# Mutating a minibinder against Xanthomonas lysozyme

The target was lysozyme from Xanthomonas.

Target sequence: MMPDLDDAALATSEKVACEKAVELLKECWAMRPLPGRDGNRVLRHGYGRPIEVRPQSRKVAAAALLDDVEWSQGVLRGRVFELLAVHPEAQPKLPYIYALADILGPERMRDWGELWAVIRRGDWEAAVAELLVCNWDTLYGANANDRRAVVKLVLGLERAETE

Starting binder sequence: GSYKFSKEDIKIIARRMVKAYKEDPESARRFLNKVKKNYGGTLIEELVKVLKEMAKEDEDAKDLLKFLGA

Folding the sequences together gives this model.
């Protein structure tokens, strides 16, 4: 007579085993923040991830994108702090600012004095105009669909509202 | 680039040029130079058309056109 198995309990046990294996492997691999080749010429980053042969899953890509957005947030922290001090109603615009920063390069956006001058005055139409004329095609190549998505993002900045 | 701005987007850009001119005429010229560098003469032609329409009722747009030699 086979013992009855609880599918939920088995799935939880396997999840715990995977989490433990991760912790064991962190003791084996130094965290490599940038890609580099090991002694066997395998290009690795993170905790030993062989990036030439391991496909990136949607889950990993989404986590990396969030990390990139948080990097941009950190770079823009001073600009955003000053913005919200003057215009607390601008809070709904932050997702657009952070998304555009990721595309432009957050340091380039931080250092764009003319943009922040119009933003500080609350002139969002002027901010949109400044952003519309950026060299987006060079950043993404000449692809009308990619450019259209960036234009929608820029136009969304003006329309974002407090909820 | 080959991207074609909608007429509404071109109006947003034109209104920025007029505001930049009112702040500092050289600011308008710097903005125009950025547009030309990034998008070439085609967008400039569309902007001038919009500015000429605005100039029928907006003296600052009219002054901007004179400043630009258009």
């Amino acid at each position: 007579m086979m013992p009855d198995l609880d599918d939920a309990a088995l799935a939880t046990s396997e999840k715990v085993a995977c989490e433990k294996a991760v912790e064991l492997l962190k003791e084996c691999w130094a965290m490599r923040p940038l890609p580099g080749r090991d002694g066997n010429r395998v290009l690795r980053h993170g905790y030993g991830r062989p990036i030439e042969v391991r496909p990136q899953s949607r889950k990993v890509a989404a986590a990396a994108l969030l990390d990139d957005v948080e990097w941009s947030q950190g770079v823009l922290r001073g600009r955003v702090f000053e913005l919200l001090a003057v215009h607390p109603e601008a809070q709904p615009k932050l997702p657009y600012i952070y998304a555009l920063a990721d595309i432009l390069g957050p340091e380039r956006m931080r250092d764009w004095g003319e943009l922040w001058a119009v933003i500080r005055r609350g002139d969002w139409e002027a901010a949109v105009a400044e952003l519309l004329v950026c060299n987006w095609d060079t950043l993404y190549g000449a692809n009308a669909n990619d450019r259209r998505a960036v234009v929608k993002l820029v136009l969304g900045l003006e329309r974002a509202e407090t909820e | 680039g080959s991207y074609k701005f909608s007429k509404e987007d071109i109006k947003i850009i034109a209104r920025r040029m007029v505001k930049a001119y009112k702040e500092d005429p050289e600011s308008a010229r710097r903005f125009l130079n950025k547009v030309k560098k990034n998008y070439g003469g085609t967008l400039i032609e569309e902007l001038v058309k919009v500015l000429k329409e605005m100039a029928k009722e907006d003296e600052d747009a009219k002054d901007l056109l004179k400043f630009l030699g258009a």

All structures and effects on binding described here were computed, not measured.

## Design 1: F5M+N38D

The starting binder served as the first template, the best design so far. Its loop residue F5 rested against target L132, while N38, in helix 2, hydrogen-bonded to the backbone of target V133 and touched N135. Together, F5M and N38D were predicted to impair binding severely. No reliable complex emerged, and the loss could not be assigned to either the missing aromatic ring or the new negative charge.

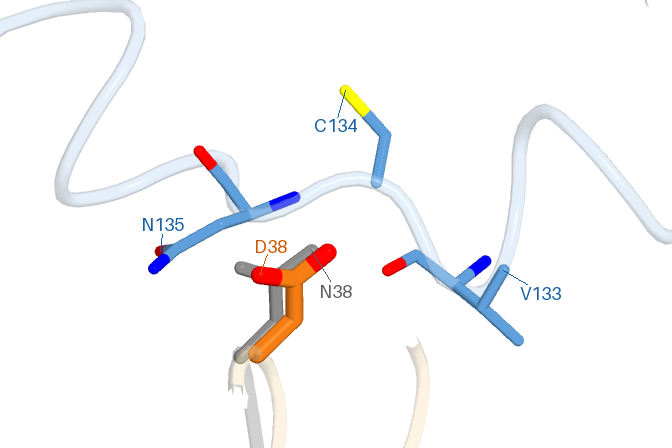
N38D near target V133, C134 and N135, with the old side chain in gray, the new one in orange and target residues in blue. The close-ups each come from a single predicted structure, whose polar contacts are dashed; the text goes by what most predictions agree on, which may be fewer bonds.

## Design 2: F5W

F5W alone enlarged the binder ring that lay against target L132. The mutation was predicted to impair binding. W5 still reached L132, and binder Y39 gained contact with target C134, but binder D9 lost contact with target L155. The bulkier indole may have disturbed the fit nearby.

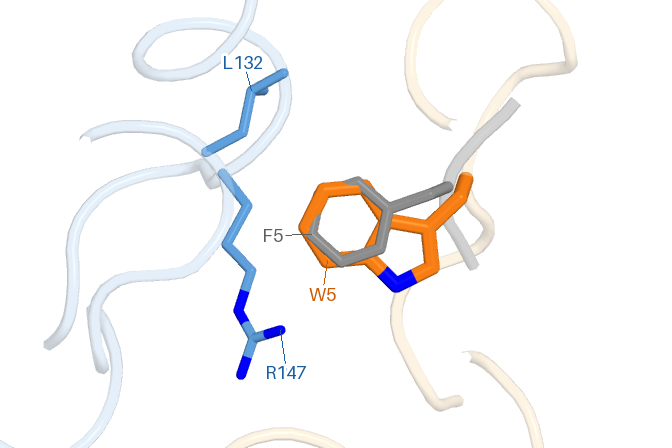
F5W with target L132 and R147.

## Design 3: F31L+N38K

Both mutations fell in binder helix 2, where F31 covered target A129, E130 and V133, and N38 met target V133 and N135. Predicted binding was greatly impaired, and the binder could not be placed with confidence. A smaller hydrophobic side chain or the loss of the asparagine amide could have been responsible. Neither was tested alone.

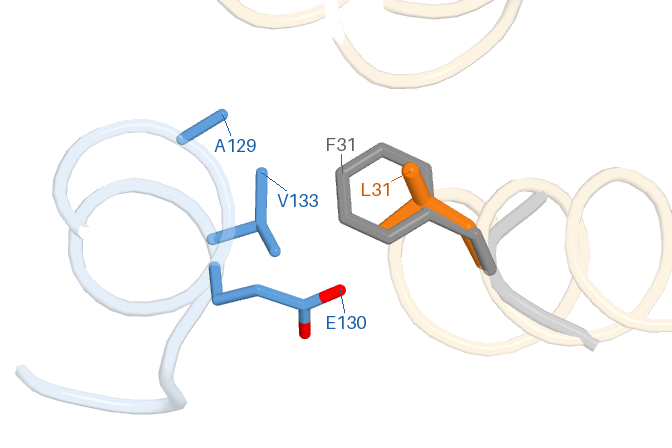
F31L, overlaid on the template's pose, with target A129, E130 and V133.

## Design 4: Y39Q+K62A

Binder Y39, in helix 2, leaned on target V133 and hydrogen-bonded to R147 and the C134 backbone. K62, in helix 4, had no lasting contact with the target. The pair was predicted to leave binding essentially unchanged, and the template was retained.

Q39 reproduced the tyrosine's contacts, suggesting that an amide could stand in for the phenol, and A62 stayed clear of the interface. Binder K34 and N38 gained contacts with target E114 and C134, respectively, while binder D9 and F31 lost theirs with target L155 and A129.

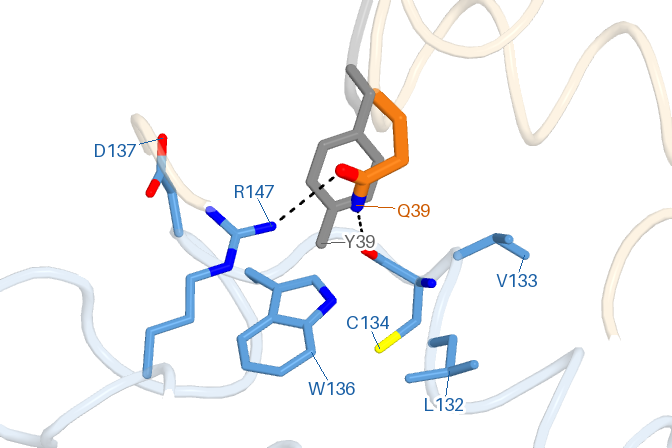
Y39Q with target L132, V133, C134, W136, D137 and R147.

## Design 5: Y39F

Y39F kept the binder ring that touched target V133 but removed the hydroxyl available to target C134 and R147. This was predicted to impair binding, and the modelled arrangement became uncertain. Since glutamine had been tolerated, hydrogen bonding probably mattered more here than aromatic character.

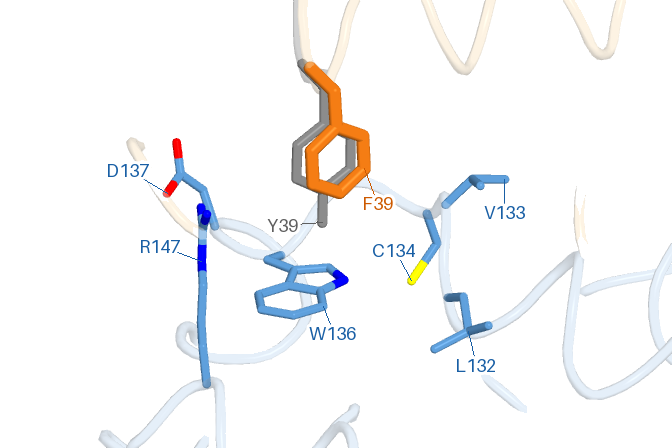
Y39F with target L132, V133, C134, W136, D137 and R147.

## Design 6: G1S

At the binder's N-terminus, G1 only grazed target D137. Replacing it with serine was predicted to improve binding. S1 hydrogen-bonded to target D137 and R147. A hydroxyl can both donate and accept hydrogen bonds, which may have suited these oppositely charged neighbours. The G1S variant became the template.

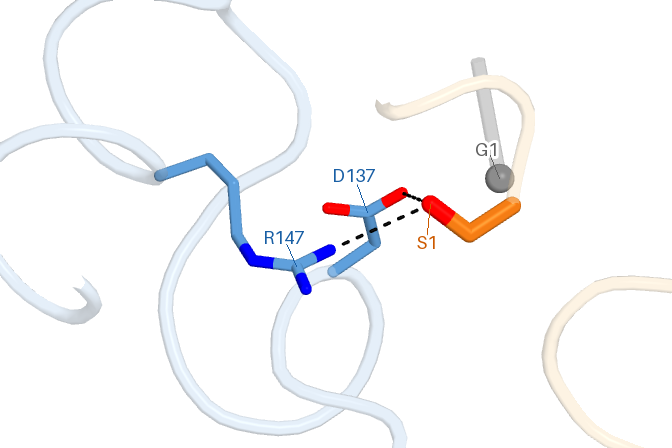
G1S with target D137 and R147.

## Design 7: K19M

Binder K19, in helix 1, formed a salt bridge with target D123. Methionine, similar in shape but uncharged, was predicted to impair binding. M19 made no persistent contact with the target, so the lysine's value probably lay in its positive charge.

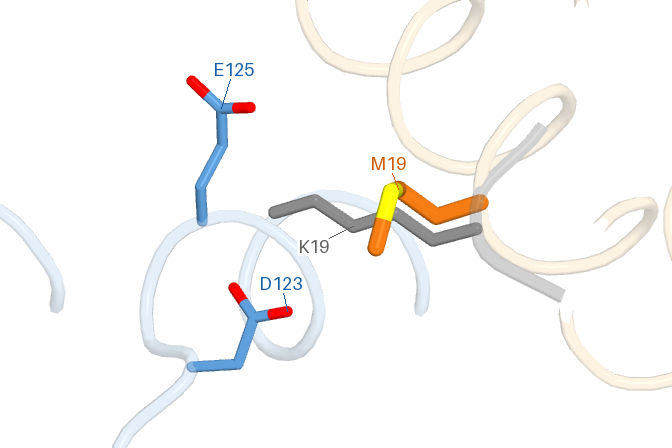
K19M with target D123 and E125.

## Design 8: R15P+F31M

In binder helix 1, R15 lay along target E125 and formed a salt bridge with it. In helix 2, F31 sat against the target surface around V133. A large impairment of binding was predicted for R15P+F31M, which yielded no dependable model of the complex. Proline removes the charge and tends to break helices, while methionine lacks the flat ring. Either could have contributed.

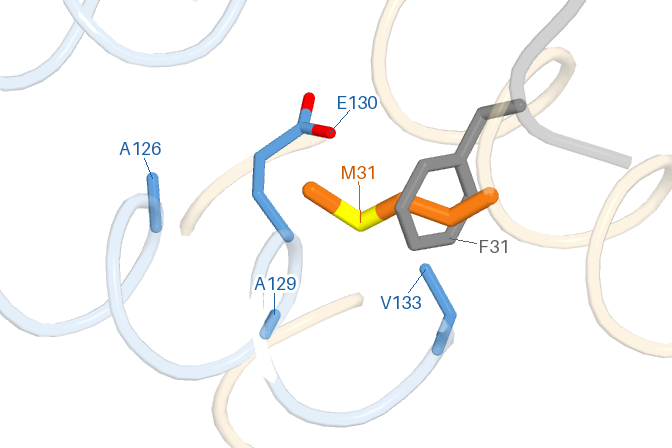
F31M with target A126, A129, E130 and V133.

## Design 9: R15Q

R15Q placed a neutral, helix-compatible residue where the binder's arginine had paired with target E125. It was predicted to impair binding severely, leaving the binder's position unresolved. This suggested that losing the arginine and its salt bridge was costly even without a proline in the helix.

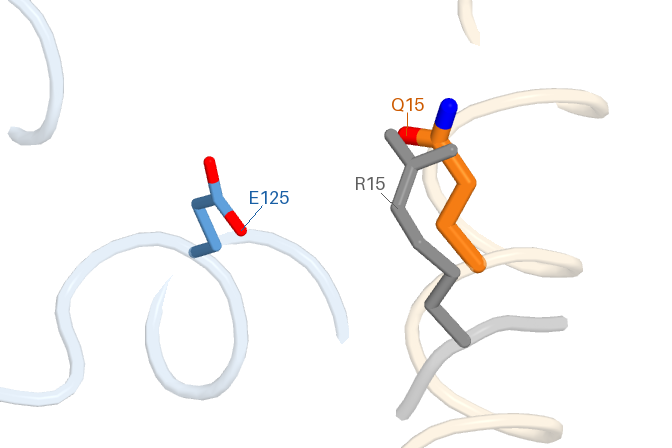
R15Q with target E125.

## Design 10: D9E+Y39Q

Binder D9, in helix 1, touched target L155. In the current template, Y39 contacted target V133 and R147 and hydrogen-bonded to R147 and the backbones of L132 and C134. The two mutations together were predicted to improve binding.

E9 reached target L132 as well as L155, plausibly through its extra methylene. Q39 kept only the V133 contact and the C134 hydrogen bond. Binder K34 took over from R30 in pairing with target E114, binder N38 gained contact with C134, and binder F31 lost contact with A129. Neither mutation was isolated, so the credit could not be divided. Both joined G1S in the template.

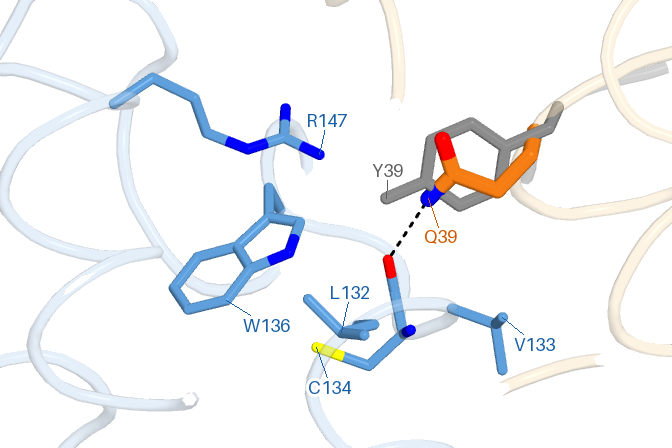
Y39Q with target L132, V133, C134, W136 and R147.

## Design 11: V35I

Binder V35, in helix 2, nestled against target V133, and isoleucine lengthened it by a carbon. Binding was predicted to stay about the same. I35 kept that contact and binder F31 regained target A129, so the extra bulk seemed tolerated without clear benefit. The template kept valine.

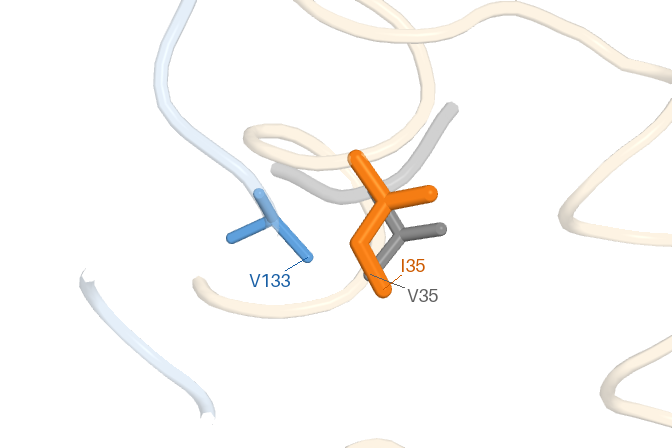
V35I with target V133.

## Design 12: R16I

Binder R16, in helix 1, lay across target A126 and A129 and formed a salt bridge with E130, although it also approached the like-charged target R121. R16I was predicted to impair binding greatly.

I16 touched target E125, A126 and A129 but could not pair with E130. Binder F31 regained A129, but binder I12, R15 and E23 lost their packing on A129, packing on E125 and salt bridge with R121, respectively. The arginine's attraction to E130 apparently outweighed any repulsion from R121.

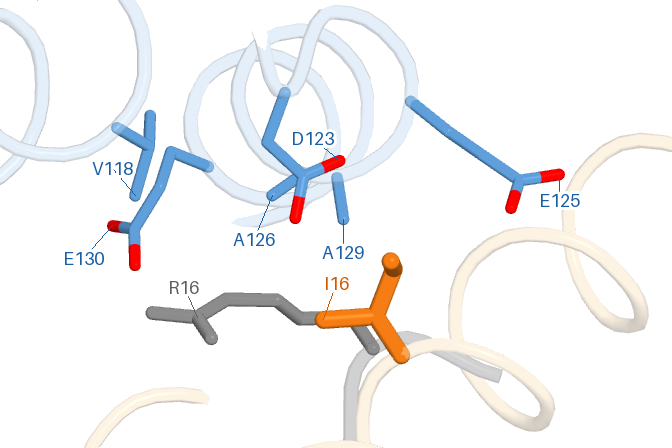
R16I with target V118, D123, E125, A126, A129 and E130.

## Design 13: Y3R

Y3, in the binder's N-terminal loop, rested on target R147, R148 and V151. Predicted binding was impaired when arginine took its place. R3 left those residues and touched target W136 instead. A neutral ring can lie against arginine side chains, whereas another positive charge was probably repelled.

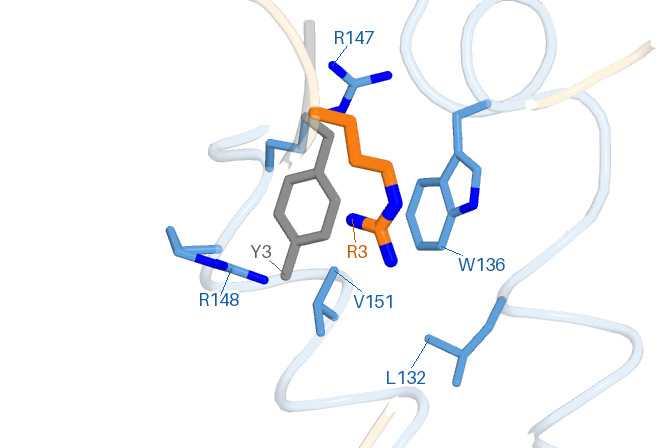
Y3R with target L132, W136, R147, R148 and V151.

## Design 14: A20L

A20, in binder helix 1, had no regular partner on the target. The larger leucine was predicted to improve binding. L20 merely brushed target E114, which hardly explained the gain. However, binder I12 now reached target L132, and binder Q39 hydrogen-bonded to target R147, so leucine may have acted indirectly by adjusting how the helices sat. A20L was added to the template.

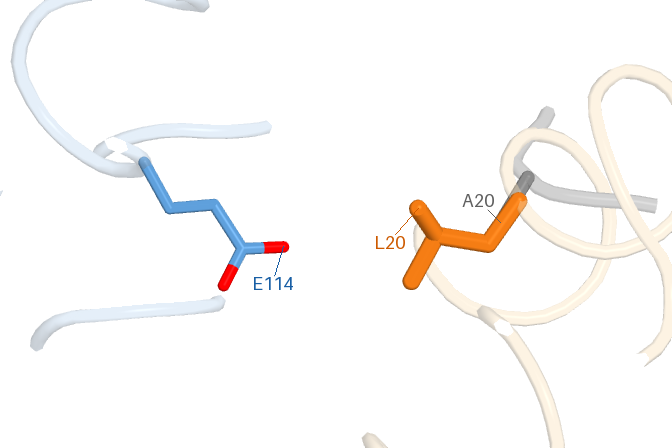
A20L with target E114.

## Design 15: E9R+Q39R

Binder E9 touched target L132 and L155, while Q39 touched target V133 and hydrogen-bonded to R147 and the C134 backbone. Arginine at both positions was predicted to impair binding severely.

The binder shifted, with R9 meeting target E130 and V133 and R39 pairing with target D123. Binder Y3 lost target R148 and V151, and binder I12 lost L132. Repulsion near target R147 may have played a part, though the mutations were not separated. The new salt bridges evidently did not make up for the original fit.

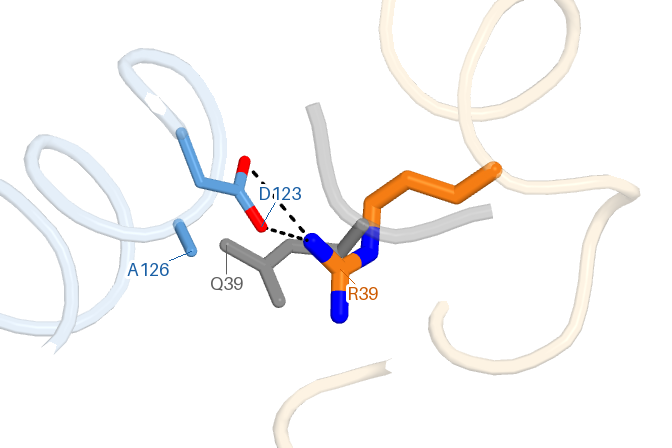
Q39R with target D123 and A126, the template overlaid on the new pose.

## Design 16: R16Q+Q39A

In this template, binder R16 formed salt bridges with target E114 and E130 and covered A126 and A129. Binder Q39 engaged target V133, C134 and R147. For R16Q+Q39A, binding was predicted to be strongly impaired.

Q16 retained only the alanine contacts, and A39 no longer held onto the target. Binder I12 also lost target L132, while F31 regained A129. Losing the charge at position 16 fitted the R16I result, but the missing hydrogen bonds at position 39 could also have counted.

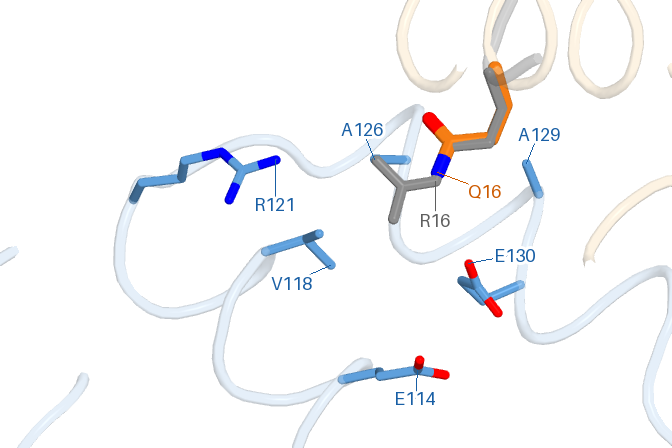
R16Q with target E114, V118, R121, A126, A129 and E130.

## Design 17: I12V

Binder I12, in helix 1, fitted against target V128, A129 and L132. Shortening it to valine was predicted to impair binding. V12 no longer reached V128, binder E9 lost contact with L132, and binder Q39 lost its hydrogen bond to target R147. The smaller side chain probably underfilled this hydrophobic patch.

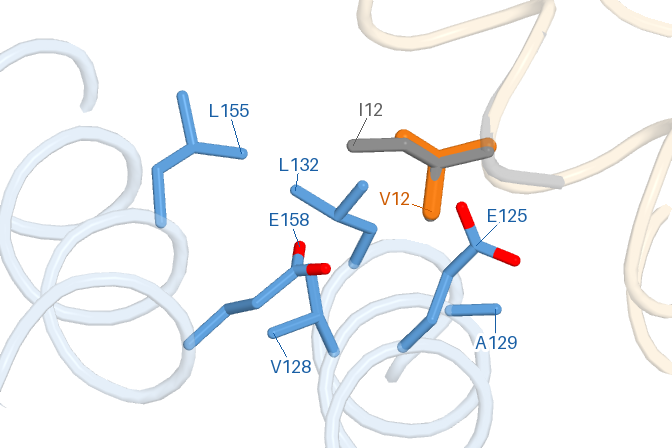
I12V with target E125, V128, A129, L132, L155 and E158.

## Design 18: V35I

V35I was tried again, now in the template carrying A20L, where V35 still touched target V133. The predicted effect on binding was negligible. I35 made the same contact, consistent with either branched side chain being adequate. The mutation was not carried forward.

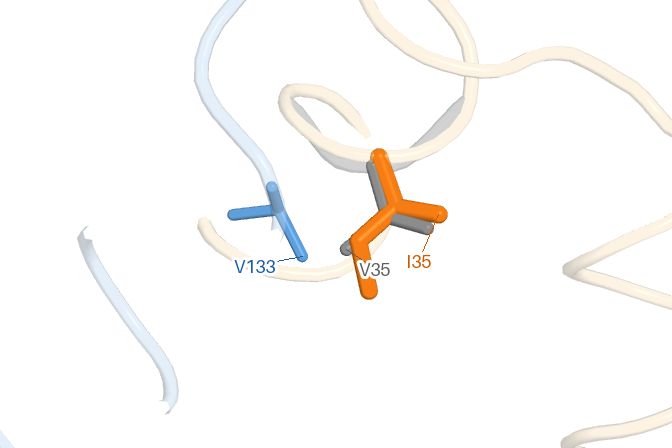
V35I with target V133.

## Design 19: I13F

Binder I13, in helix 1, lay against target L132 and V133. Phenylalanine here was predicted to impair binding greatly. F13 touched the same residues, but the binder's E9, N38 and Q39 lost their packing against target L132, C134 and V133, respectively. New contacts from binder F31 to A129 and from Q39 to the V133 backbone did not compensate. The rigid ring may have been too bulky for this central position.

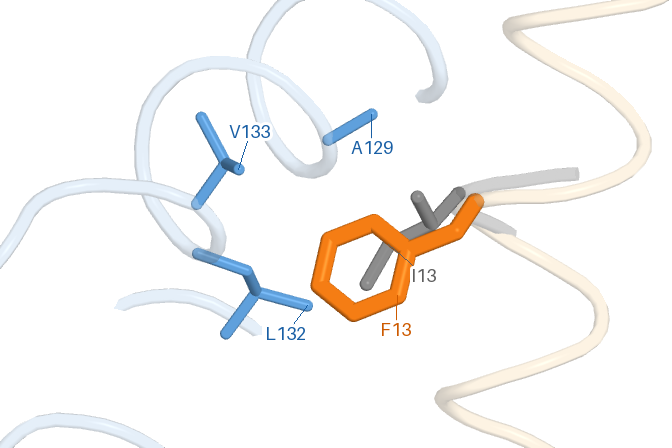
I13F with target A129, L132 and V133.

## The resulting binder

The best design was design 14, carrying G1S+D9E+A20L+Y39Q. It was predicted to bind far better than the starting binder, with a confidently modelled interface.

Final binder sequence: SSYKFSKEEIKIIARRMVKLYKEDPESARRFLNKVKKNQGGTLIEELVKVLKEMAKEDEDAKDLLKFLGA

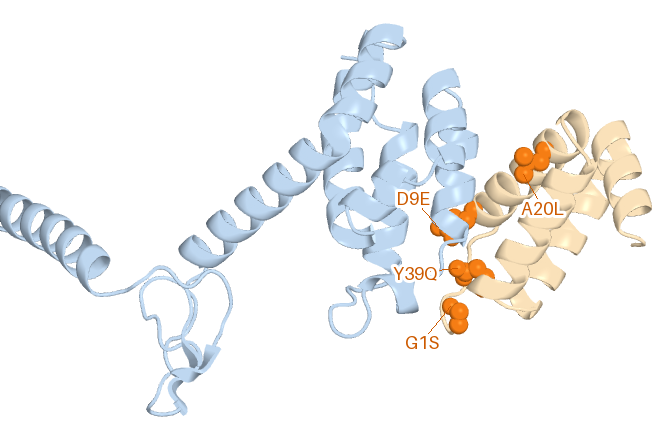
The final complex, with the target in pale blue, the binder in pale orange and the side chains that differ from the start as orange spheres.

## What this target wanted from a binder

The predictions favored closely sized hydrophobic side chains against target V128, A129, L132 and V133. Isoleucine suited binder positions 12 and 13, phenylalanine was preferred to tryptophan at 5, and valine or isoleucine served at 35. Shrinking position 12 or enlarging 5 or 13 was unfavorable. Binder F31 and N38 also contacted V133, but were changed only alongside other mutations, so their individual importance remained uncertain.

Beside this patch, the predictions favored positive charges on binder helix 1: R15 for target E125, R16 for E114 and E130, and K19 for D123. Every uncharged replacement tried there was predicted to impair binding, most strongly at 15 and 16.

Around target C134, D137 and R147, the predictions favored neutral, polar side chains: serine at binder position 1, tyrosine at 3, and glutamine or tyrosine at 39. They argued against removing the hydrogen-bonding group at 39 or bringing arginine toward target R147 and R148. Glutamate at 9 was favored in combination with Q39, and leucine at 20 was favored despite little direct contact with the target.